A lone cysteine, set in a loop beside a proline, marks this site on the target, a UPF0033 domain-containing protein. The binder is an antibody Fv. Every structure and every effect on binding described here comes from computation, not experiment.

Target sequence: MTSDQMLDVTGLACPMPIIRTKKKMNDLAEGQVLEIHATDKGAKADLAAWAKSSGHELITQTEEGHVLKFWVRKGS

Starting Fv: VH: EVQLVQSGAEVKKPGASVKVSCKASGYTFTKHVIHWVRQAPGQGLEWIGYIYPGSGQTTYRRKFQGRVTMTADTSTSTVYMELSSLRSEDTAVYYCARIEFDLLTDGLKEYWGQGTLVTVSS VL: DVQVTQSPSSLSASVGDRVTITCRSSQSIESPYYEPSVSWYLHKPGKAPQLLIYENDDRASGVPDRFSGSGSGTDFTLTISSLQPEDFATYYCQQDWKGPLTFGQGTKVEIK

Here is the predicted structure of the unmutated complex.
């Protein structure tokens, strides 16, 4: 899966992954994809809910070892 | 309103274990991590670790790895921190804390338990 | 392992003074993928710790605007622009972006 920018939030616990994701999304243009790496198991539900409420799209997610990876497209 | 209410003070002997509870109310228990922090007399703050009650995921500071266990009971909305092989240096006030990001204000709010004094003496 | 150290370990100041506390990490890690950050806490005897600043420069809810943070890389500061009587306390920085979360050793601020 390709991305326009990547954000590493591994080692961080709720609510820090969401805070940093929200801030980093400000650096992207509409339609661009942010790739997010996290270790907090709750990040899946948190990021999905945040993306939906913010008008973004959670494209897909994977888990490789202990690292969760998310691809979120910036909406309008 | 969010509240974290901790169990009462404990006196333990070296080598024993202690299990401190932190009962949460006023929010969806499974959606927010609980951190544990302690302060020994005359010392600074020391982060112990956190637990995510929904998944049971824990992360412990390396110093405590192998001696600390955090668990959650979703039926009672209570998290527990158990510290084993107690030493006199473990004498401290232990706090549970929830830190929340408020999407409306883009601000962090904090909610702390009242603290639990654990005294380890021979 | 990332360690954080604070300077000074203590200071005395008068009401109205500008106070600056520094926090320095043992490693300089900047990357296009993540940014190092610290949080700042205030702690008074007999009370729970209070979060002041997160992500280097964001104030937590309800924190007065006399508290501000700055810094990047390995060097971070907390500034109190006009010290008030209620600001005497021990202040801690906490590294919160890499590995186990760690507090600095603390800076005790005493009001003359």
């Amino acid at each position: 899966m390709t991305s326009d920018q990547m954000l590493d939030v591994t080692g961080l616990a709720c609510p820090m992954p969401i805070i940093r994701t929200k801030k980093k999304m400000n650096d992207l243009a509409e339609g661009q994809v942010l790739e997010i790496h996290a270790t907090d198991k709750g990040a899946k539900a948190d990021l999905a809910a945040w993306a939906k409420s913010s008008g973004h799209e959670l494209i897909t997610q994977t888990e490789e070892g202990h690292v969760l990876k998310f691809w979120v497209r910036k909406g309008s | 309103e969010v509240q974290l209410v901790q169990s009462g003070a404990e006196v333990k002997k070296p080598g024993a274990s202690v299990k401190v509870s932190c009962k949460a109310s006023g929010y969806t228990f499974t959606k927010h991590v609980i951190h544990w922090v302690r302060q020994a007399p005359g010392q600074g703050l020391e982060w112990i670790g956190y637990i995510y009650p929904g998944s049971g995921q824990t992360t412990y500071r390396r110093k405590f790895q192998g001696r600390v266990t955090m668990t959650a009971d979703t039926s009672t909305s209570t998290v527990y921190m158990e510290l084993s092989s107690l030493r006199s240096e473990d004498t401290a006030v232990y706090y549970c804390a929830r830190i929340e990001f408020d999407l409306l204000t883009d601000g962090l709010k904090e909610y702390w338990g009242q603290g639990t004094l654990v005294t380890v003496s021979s | 392992d990332v360690q954080v150290t604070q300077s000074p370990s203590s200071l005395s100041a008068s009401v109205g003074d500008r106070v600056t506390i520094t926090c320095r990490s043992s490693q300089s890690i900047e990357s296009p993928y993540y940014e190092p950050s610290v949080s700042w806490y205030l702690h008074k005897p007999g009370k729970a710790p209070q979060l002041l600043i997160y992500e280097n420069d964001d104030r937590a809810s309800g924190v007065p605007d006399r508290f501000s943070g700055s810094g990047s890389g390995t060097d971070f500061t907390l500034t109190i622009s006009s010290l008030q009587p209620e600001d005497f306390a021990t202040y801690y920085c906490q590294q919160d972006w890499k590995g186990p979360l760690t507090f600095g050793q603390g800076t005790k601020v005493e009001i003359k």

Binder residues carry HC or LC, for heavy or light chain, and are numbered sequentially along each; unprefixed residues are the target's. At the start, HC loops cover Ala13, Cys14 and Pro15, both chains meet the helical Ile19, and the LC reaches Arg20, Lys23 and the strand residue Asp8. Each trial is compared with the parent sequence, the best design so far.

Predicted affinity for the HC Y50M/I99Y variant stays about the same. In CDR-H2, HC Tyr50 rests against Ala13, whereas methionine finds no lasting partner. In CDR-H3, tyrosine takes over the isoleucine's contact with Pro15. Elsewhere, some HC packing on Cys14, Lys41 and Gly42 disappears while the LC gains polar bonds to Lys23, so gains may offset losses. Neither swap is kept.

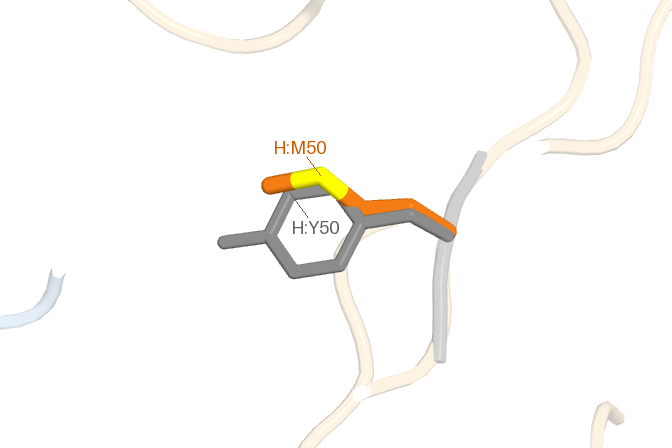
HC Y50M, with the old binder laid onto the new pose, shows the old side chain in gray and the new in orange; target residues, otherwise blue, are too distant to be drawn. Dashes in these pictures mark polar contacts in a single prediction; the text counts only contacts that most of the models share.

Summary for LC Y33V/E55R: a large predicted setback. LC Tyr33 in CDR-L1 lies against Met6 and shares a backbone hydrogen bond with Asp8. LC Glu55 in CDR-L2 touches Met16 and Ile19 and forms salt bridges with Arg20 and Lys23. The variant cannot be placed reliably. Arginine facing two positive side chains is a plausible cause, though the lost ring may contribute. The parent sequence stands.

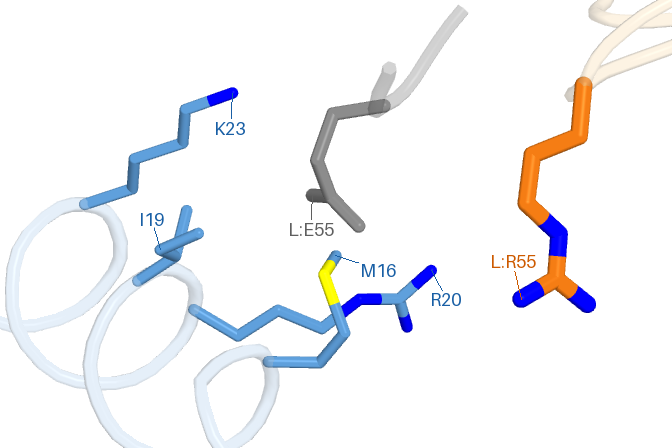
LC E55R is laid onto the earlier pose beside Met16, Ile19, Arg20 and Lys23.

Bearing the LC Y33V/E35D swaps, the binder is predicted to bind far less strongly. The ring against Met6 is again removed, and LC Glu35, whose backbone hydrogen-bonds to Arg20, is shortened. No dependable pose emerges. Since charge is preserved, lost packing or an altered CDR-L1 shape seems likelier than repulsion. Both swaps are dropped.

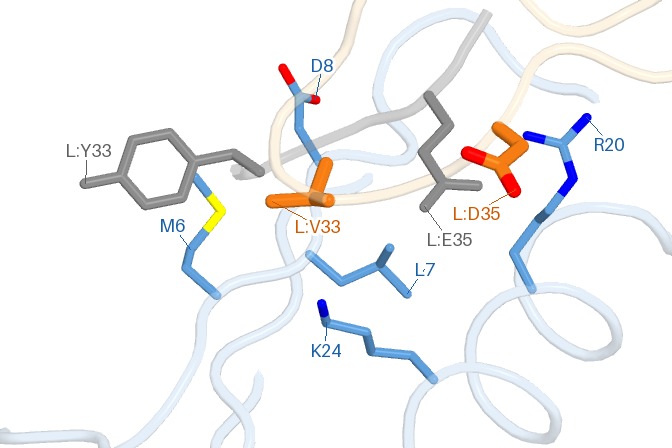
LC Y33V/E35D appears with Met6, Leu7, Asp8, Arg20 and Lys24.

Our model suggests that HC D102N with LC S31D enhances recognition of the target. HC position 102, in CDR-H3, has no consistent contact before or after losing its charge. LC Ser31, in CDR-L1, has none either, and its replacement sits near Asp8, a like-charge pairing that is normally unfavorable. LC Tyr34 gains packing on Leu12, but the contacts do not clearly explain the improvement. Both swaps enter the parent sequence.

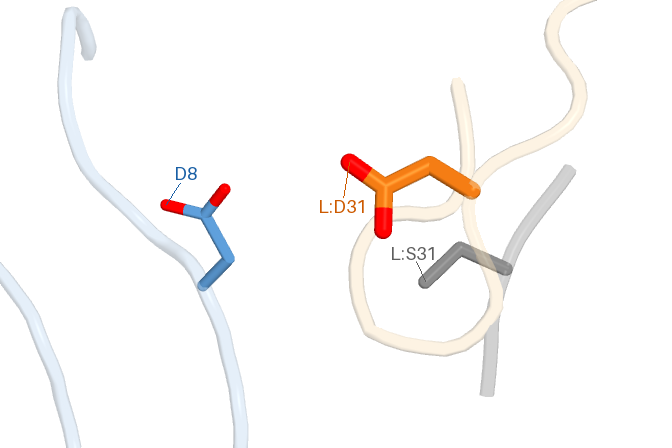
LC S31D is shown near Asp8.

Modelled binding strength for the variant with HC F101R and LC Y54R/D96L seems far lower than for the parent sequence. HC Phe101 in CDR-H3 lies across Pro15, Ile19 and Lys22, and framework LC Tyr54 also meets Ile19. LC Asp96 in CDR-L3 touches Leu12 and pairs with Arg20. The variant has no trustworthy pose, perhaps because it puts two positive charges on a nonpolar patch bordered by basic residues while removing a salt bridge. Nothing carries forward.

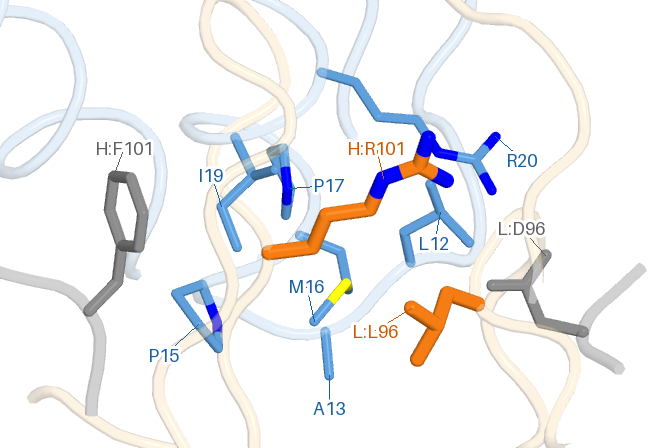
HC F101R and LC D96L are laid onto the earlier pose, with Leu12, Pro15, Ile19 and Arg20 among the residues drawn.

Predicted affinity for the variant with HC V33A and LC S37R goes down sharply. In the parent sequence, HC Val33 of CDR-H1 touches Cys14, and LC Ser37 of CDR-L1 hydrogen-bonds to Arg20. The variant's placement is uncertain. A long cation probably crowds and repels Arg20, and alanine offers Cys14 less surface. The swaps are discarded.

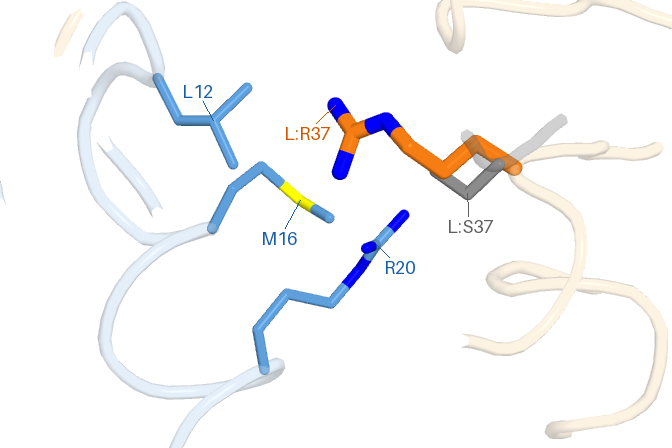
LC S37R appears with Leu12, Met16 and Arg20.

Summary for HC S55A/I99L: a predicted improvement. HC Ser55 in CDR-H2 has no stable partner, but alanine settles against Lys41, whose long side chain offers nonpolar surface. HC Leu99 keeps the contact with Pro15. HC Gln57 gains a hydrogen bond to the Thr39 backbone, while LC Gly99 loses its backbone bond to Gly11. A closer CDR-H2 fit may be responsible, though neither swap is tested alone. Both join the parent sequence.

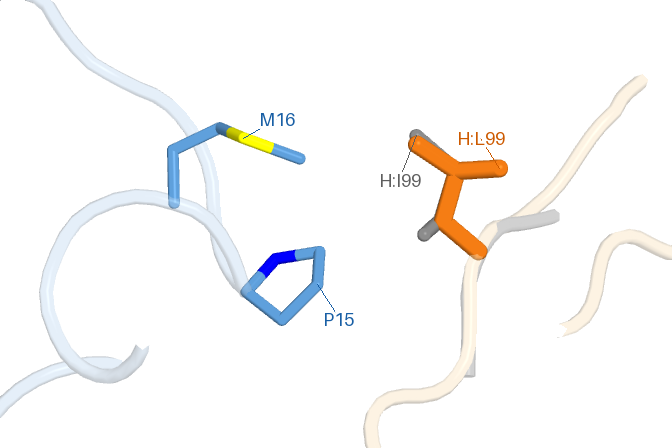
HC I99L is shown beside Pro15 and Met16.

Bearing HC Y50K/L103V and LC S37T, the binder is expected to bind much less strongly. Beforehand, HC Tyr50 covers Ala13, LC Ser37 bonds to Arg20, and HC Leu103 in CDR-H3 reaches Ile18 and Trp50 while its backbone bonds to Lys22. Afterward, the model cannot settle on a pose. The added charge, the valine's shorter reach or the threonine's extra methyl could each interfere. The parent sequence is unchanged.

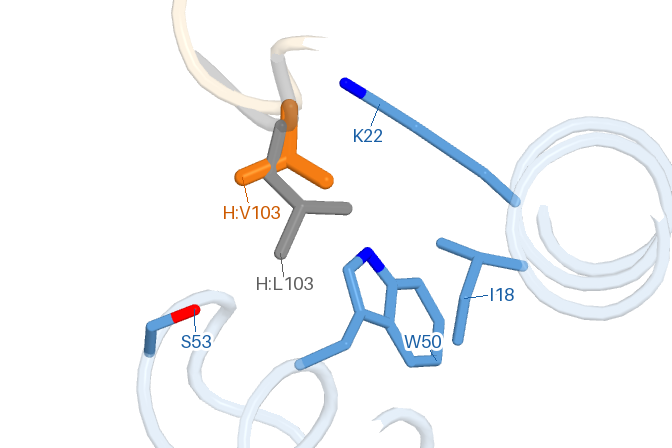
HC L103V appears with Ile18, Lys22, Trp50 and Ser53.

Our model suggests that LC Y34F/Y54L greatly hinders recognition of the target. The pose shifts, and the CDR-L1 ring at LC position 34 leaves Asp8 and Leu12 for Arg20 and Lys23. LC Leu54 still touches Ile19, as the tyrosine does. HC Gln57 and HC Leu103 lose their hydrogen bonds to Thr39, Lys41 and Lys22, so the cost seems to spread across the interface. The pair is set aside.

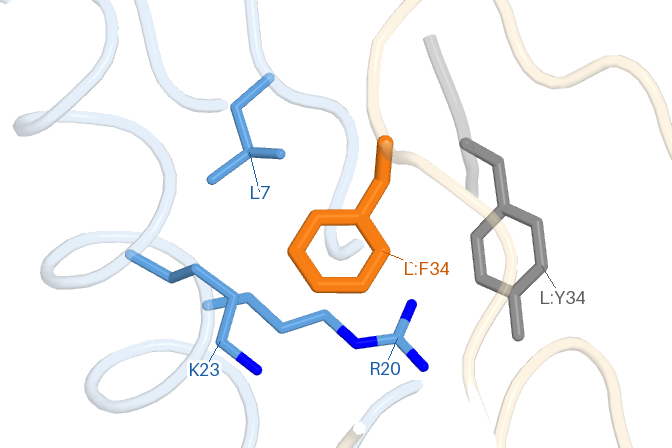
LC Y34F is shown with Leu7, Arg20 and Lys23, the old binder laid onto the new pose.

Computed binding strength for HC Y52D with LC K98T seems far lower than for the parent sequence. HC Tyr52 in CDR-H2 lies over Lys41 and Gly42; aspartate gives up that packing and brings a negative charge near Asp40. LC Lys98 in CDR-L3 forms a salt bridge with Asp8, whereas threonine only grazes Leu12. LC Asp96 also leaves Leu12. Both swaps plausibly worsen the charge match, and neither is retained.

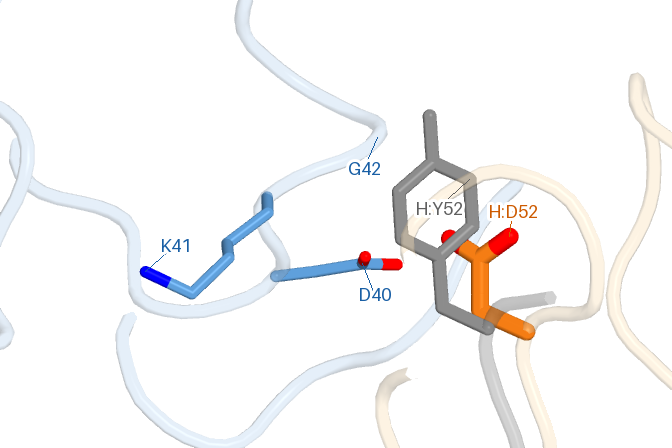
HC Y52D appears beside Asp40, Lys41 and Gly42.

Predicted affinity for the variant with HC V33T/E110M and LC Y34F goes up. HC Thr33, like the valine, only brushes Ala13, Cys14 and Asp40, and HC position 110 in CDR-H3 makes no regular contact either way. LC Phe34 keeps the tyrosine's place on Asp8 and Leu12. HC Leu108 gains packing on Ile19, hinting at an indirect benefit. Since LC Y34F is tolerated here, the earlier shift may reflect LC Y54L or that particular pairing. All three swaps enter the parent sequence.

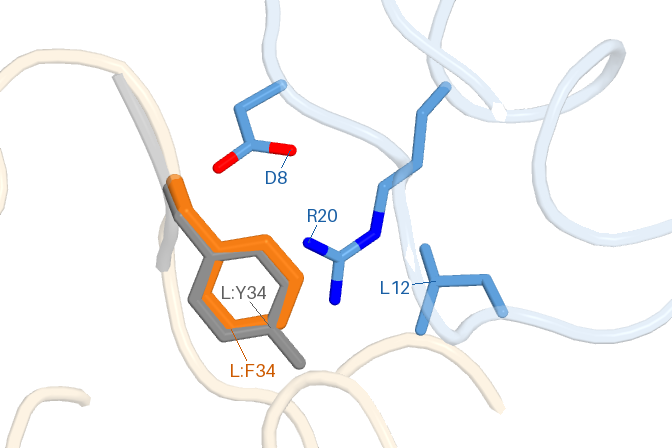
LC Y34F is shown with Asp8, Leu12 and Arg20.

Summary for HC F101Y with LC E55K: a major setback in predicted binding. HC Phe101 sits on Pro15 and Ile19, while LC Glu55 touches Met16 and pairs with Arg20. The variant yields no credible pose. Reversing the charge opposite Arg20 is again a likely cause, although a hydroxyl on the nonpolar patch could also cost something. Both swaps are dropped.

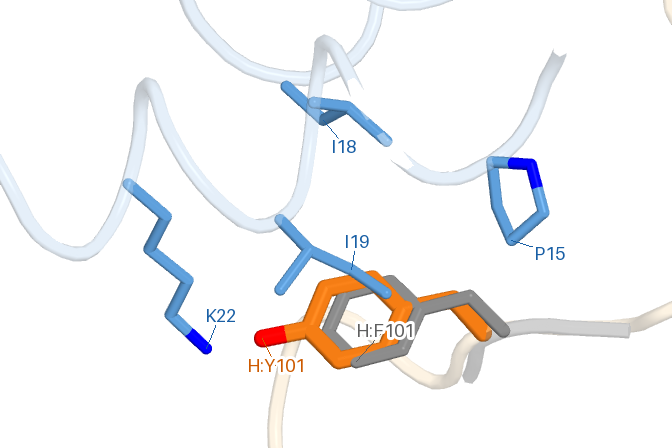
HC F101Y appears with Pro15, Ile18, Ile19 and Lys22.

Bearing HC Y52F/L99F and LC E55T, the binder is predicted to hold the target far less strongly. The phenylalanines preserve the existing contacts, HC Phe52 with Lys41 and Gly42, and HC Phe99 with Pro15. LC Thr55 makes a backbone hydrogen bond to Lys23 but lacks the glutamate's packing and its Arg20 salt bridge, and LC Asp96 loses Leu12. This trial suggests that removing the acid is costly even without reversing its charge, though it does not isolate that swap. The parent sequence stays.

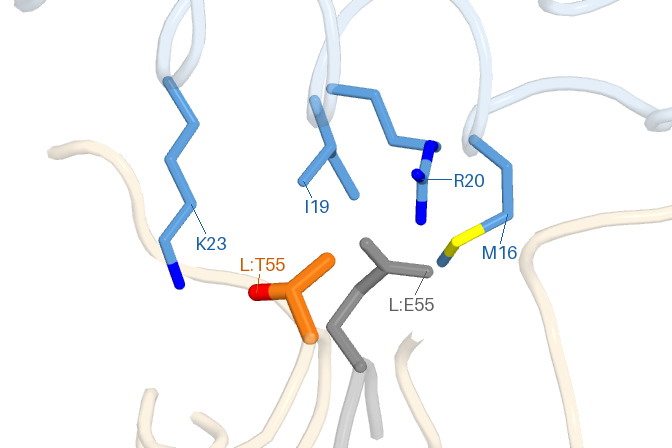
LC E55T is shown beside Met16, Ile19, Arg20 and Lys23.

Our model suggests that LC D96F/K98S severely hinders recognition of the target. LC Phe96 adds Gly11 to the aspartate's Leu12 contact, but LC Ser98 cannot replace the lysine's salt bridge to Asp8. LC Tyr33 loses both Met6 and its backbone bond with Asp8, while LC Phe34 picks up Leu7, Arg20 and Lys23. CDR-L1 appears to slip from its place on the strand, and easing the like-charge approach of LC Asp31 to Asp8 does not compensate. Neither swap is kept.

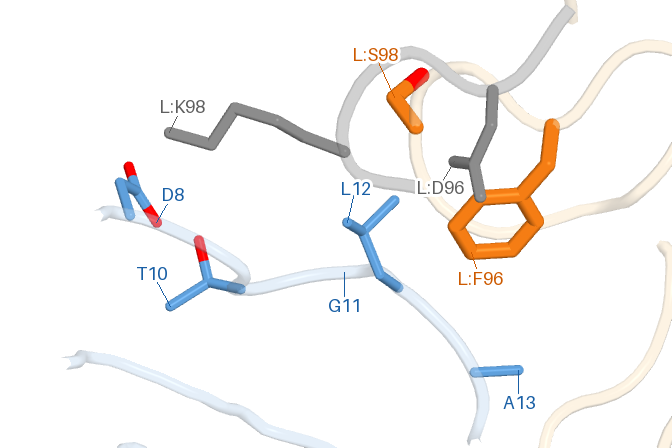
LC D96F/K98S appears with Asp8, Thr10, Gly11, Leu12 and Ala13.

Modelled binding strength for HC F101E with LC S37D seems much lower than for the parent sequence. The swaps replace the ring on Pro15 and Ile19 and the serine bonded to Arg20, leaving no reliable pose. Aspartate might seem a natural partner for Arg20, but it may fit poorly, or the charge on the nonpolar patch may outweigh any benefit. The swaps are discarded.

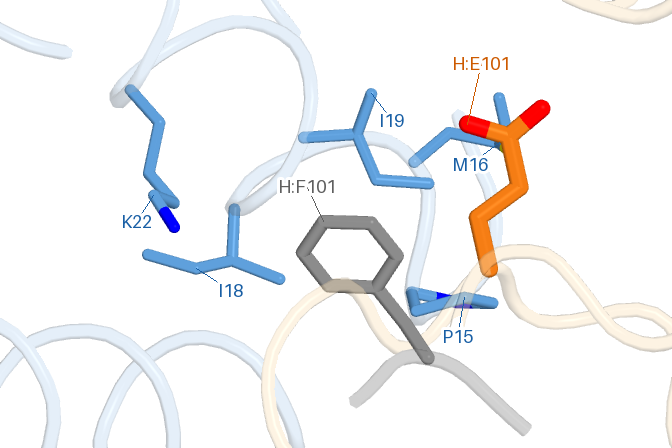
HC F101E is laid onto the earlier pose beside Pro15, Met16, Ile18, Ile19 and Lys22.

Predicted affinity for the HC A55Y/D106S variant stays roughly the same. HC Tyr55 extends the alanine's Lys41 contact to Gly42, while HC Ser106 in CDR-H3 merely skims Lys22, the aspartate's salt-bridge partner. HC Thr33 and HC Tyr52 gain contacts with Cys14, but HC Tyr52 and HC Gln57 lose packing on Lys41, and the Thr39 hydrogen bond goes. These changes appear to cancel, and the parent sequence stands.

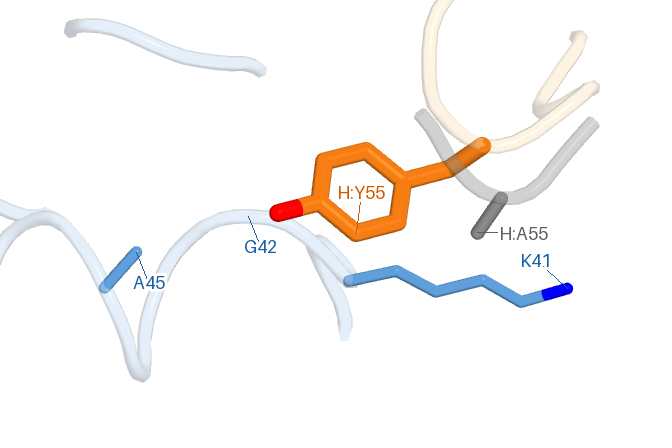
HC A55Y is shown with Lys41, Gly42 and Ala45.

The best design overall carries HC V33T/S55A/I99L/D102N/E110M and LC S31D/Y34F. It is predicted to bind far better than the start, with moderate confidence in the modelled interface.

Final Fv: VH: EVQLVQSGAEVKKPGASVKVSCKASGYTFTKHTIHWVRQAPGQGLEWIGYIYPGAGQTTYRRKFQGRVTMTADTSTSTVYMELSSLRSEDTAVYYCARLEFNLLTDGLKMYWGQGTLVTVSS VL: DVQVTQSPSSLSASVGDRVTITCRSSQSIEDPYFEPSVSWYLHKPGKAPQLLIYENDDRASGVPDRFSGSGSGTDFTLTISSLQPEDFATYYCQQDWKGPLTFGQGTKVEIK

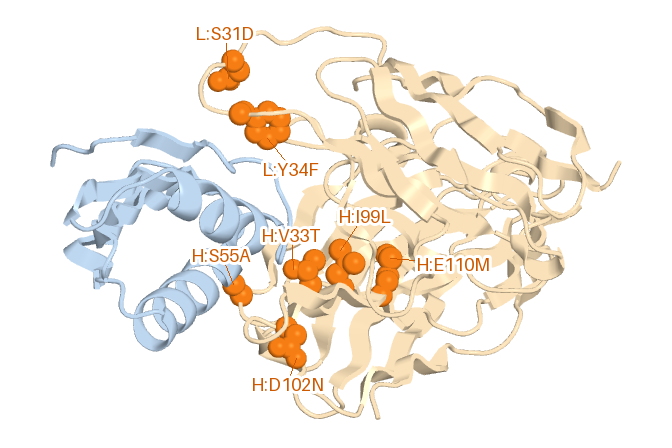
The whole final complex shows the target in pale blue and the binder in pale orange, with side chains that differ from the start as orange spheres.

For this target, the predictions favor nonpolar cover over the middle of the site and matched charges around it, though every trial combines swaps and single-position preferences remain inferences. Pro15 and Ile19 suit hydrophobic or aromatic partners at HC Leu99, HC Phe101, HC Leu108 and LC Tyr54, with HC Leu103 reaching Trp50. The basic helix suits acids: LC Glu55 for Arg20, HC Asp106 for Lys22 and LC Asp58 for Lys23, with small, polar LC Ser37 beside Arg20. The region around Asp8 favors positive LC Lys98 and rings at LC positions 33 and 34. Near Lys41, the preferred arrangement is a ring at HC position 52, a side chain that packs at HC position 55, and hydrogen bonds from HC Gln57.

The predictions disfavor positive charge facing Arg20, loss of the acid at LC position 55, charged replacements for the packing rings, and removal of the partners of Asp8. The gains they support come from conservative swaps at existing contacts and changes at the interface's margins, with the central contacts preserved.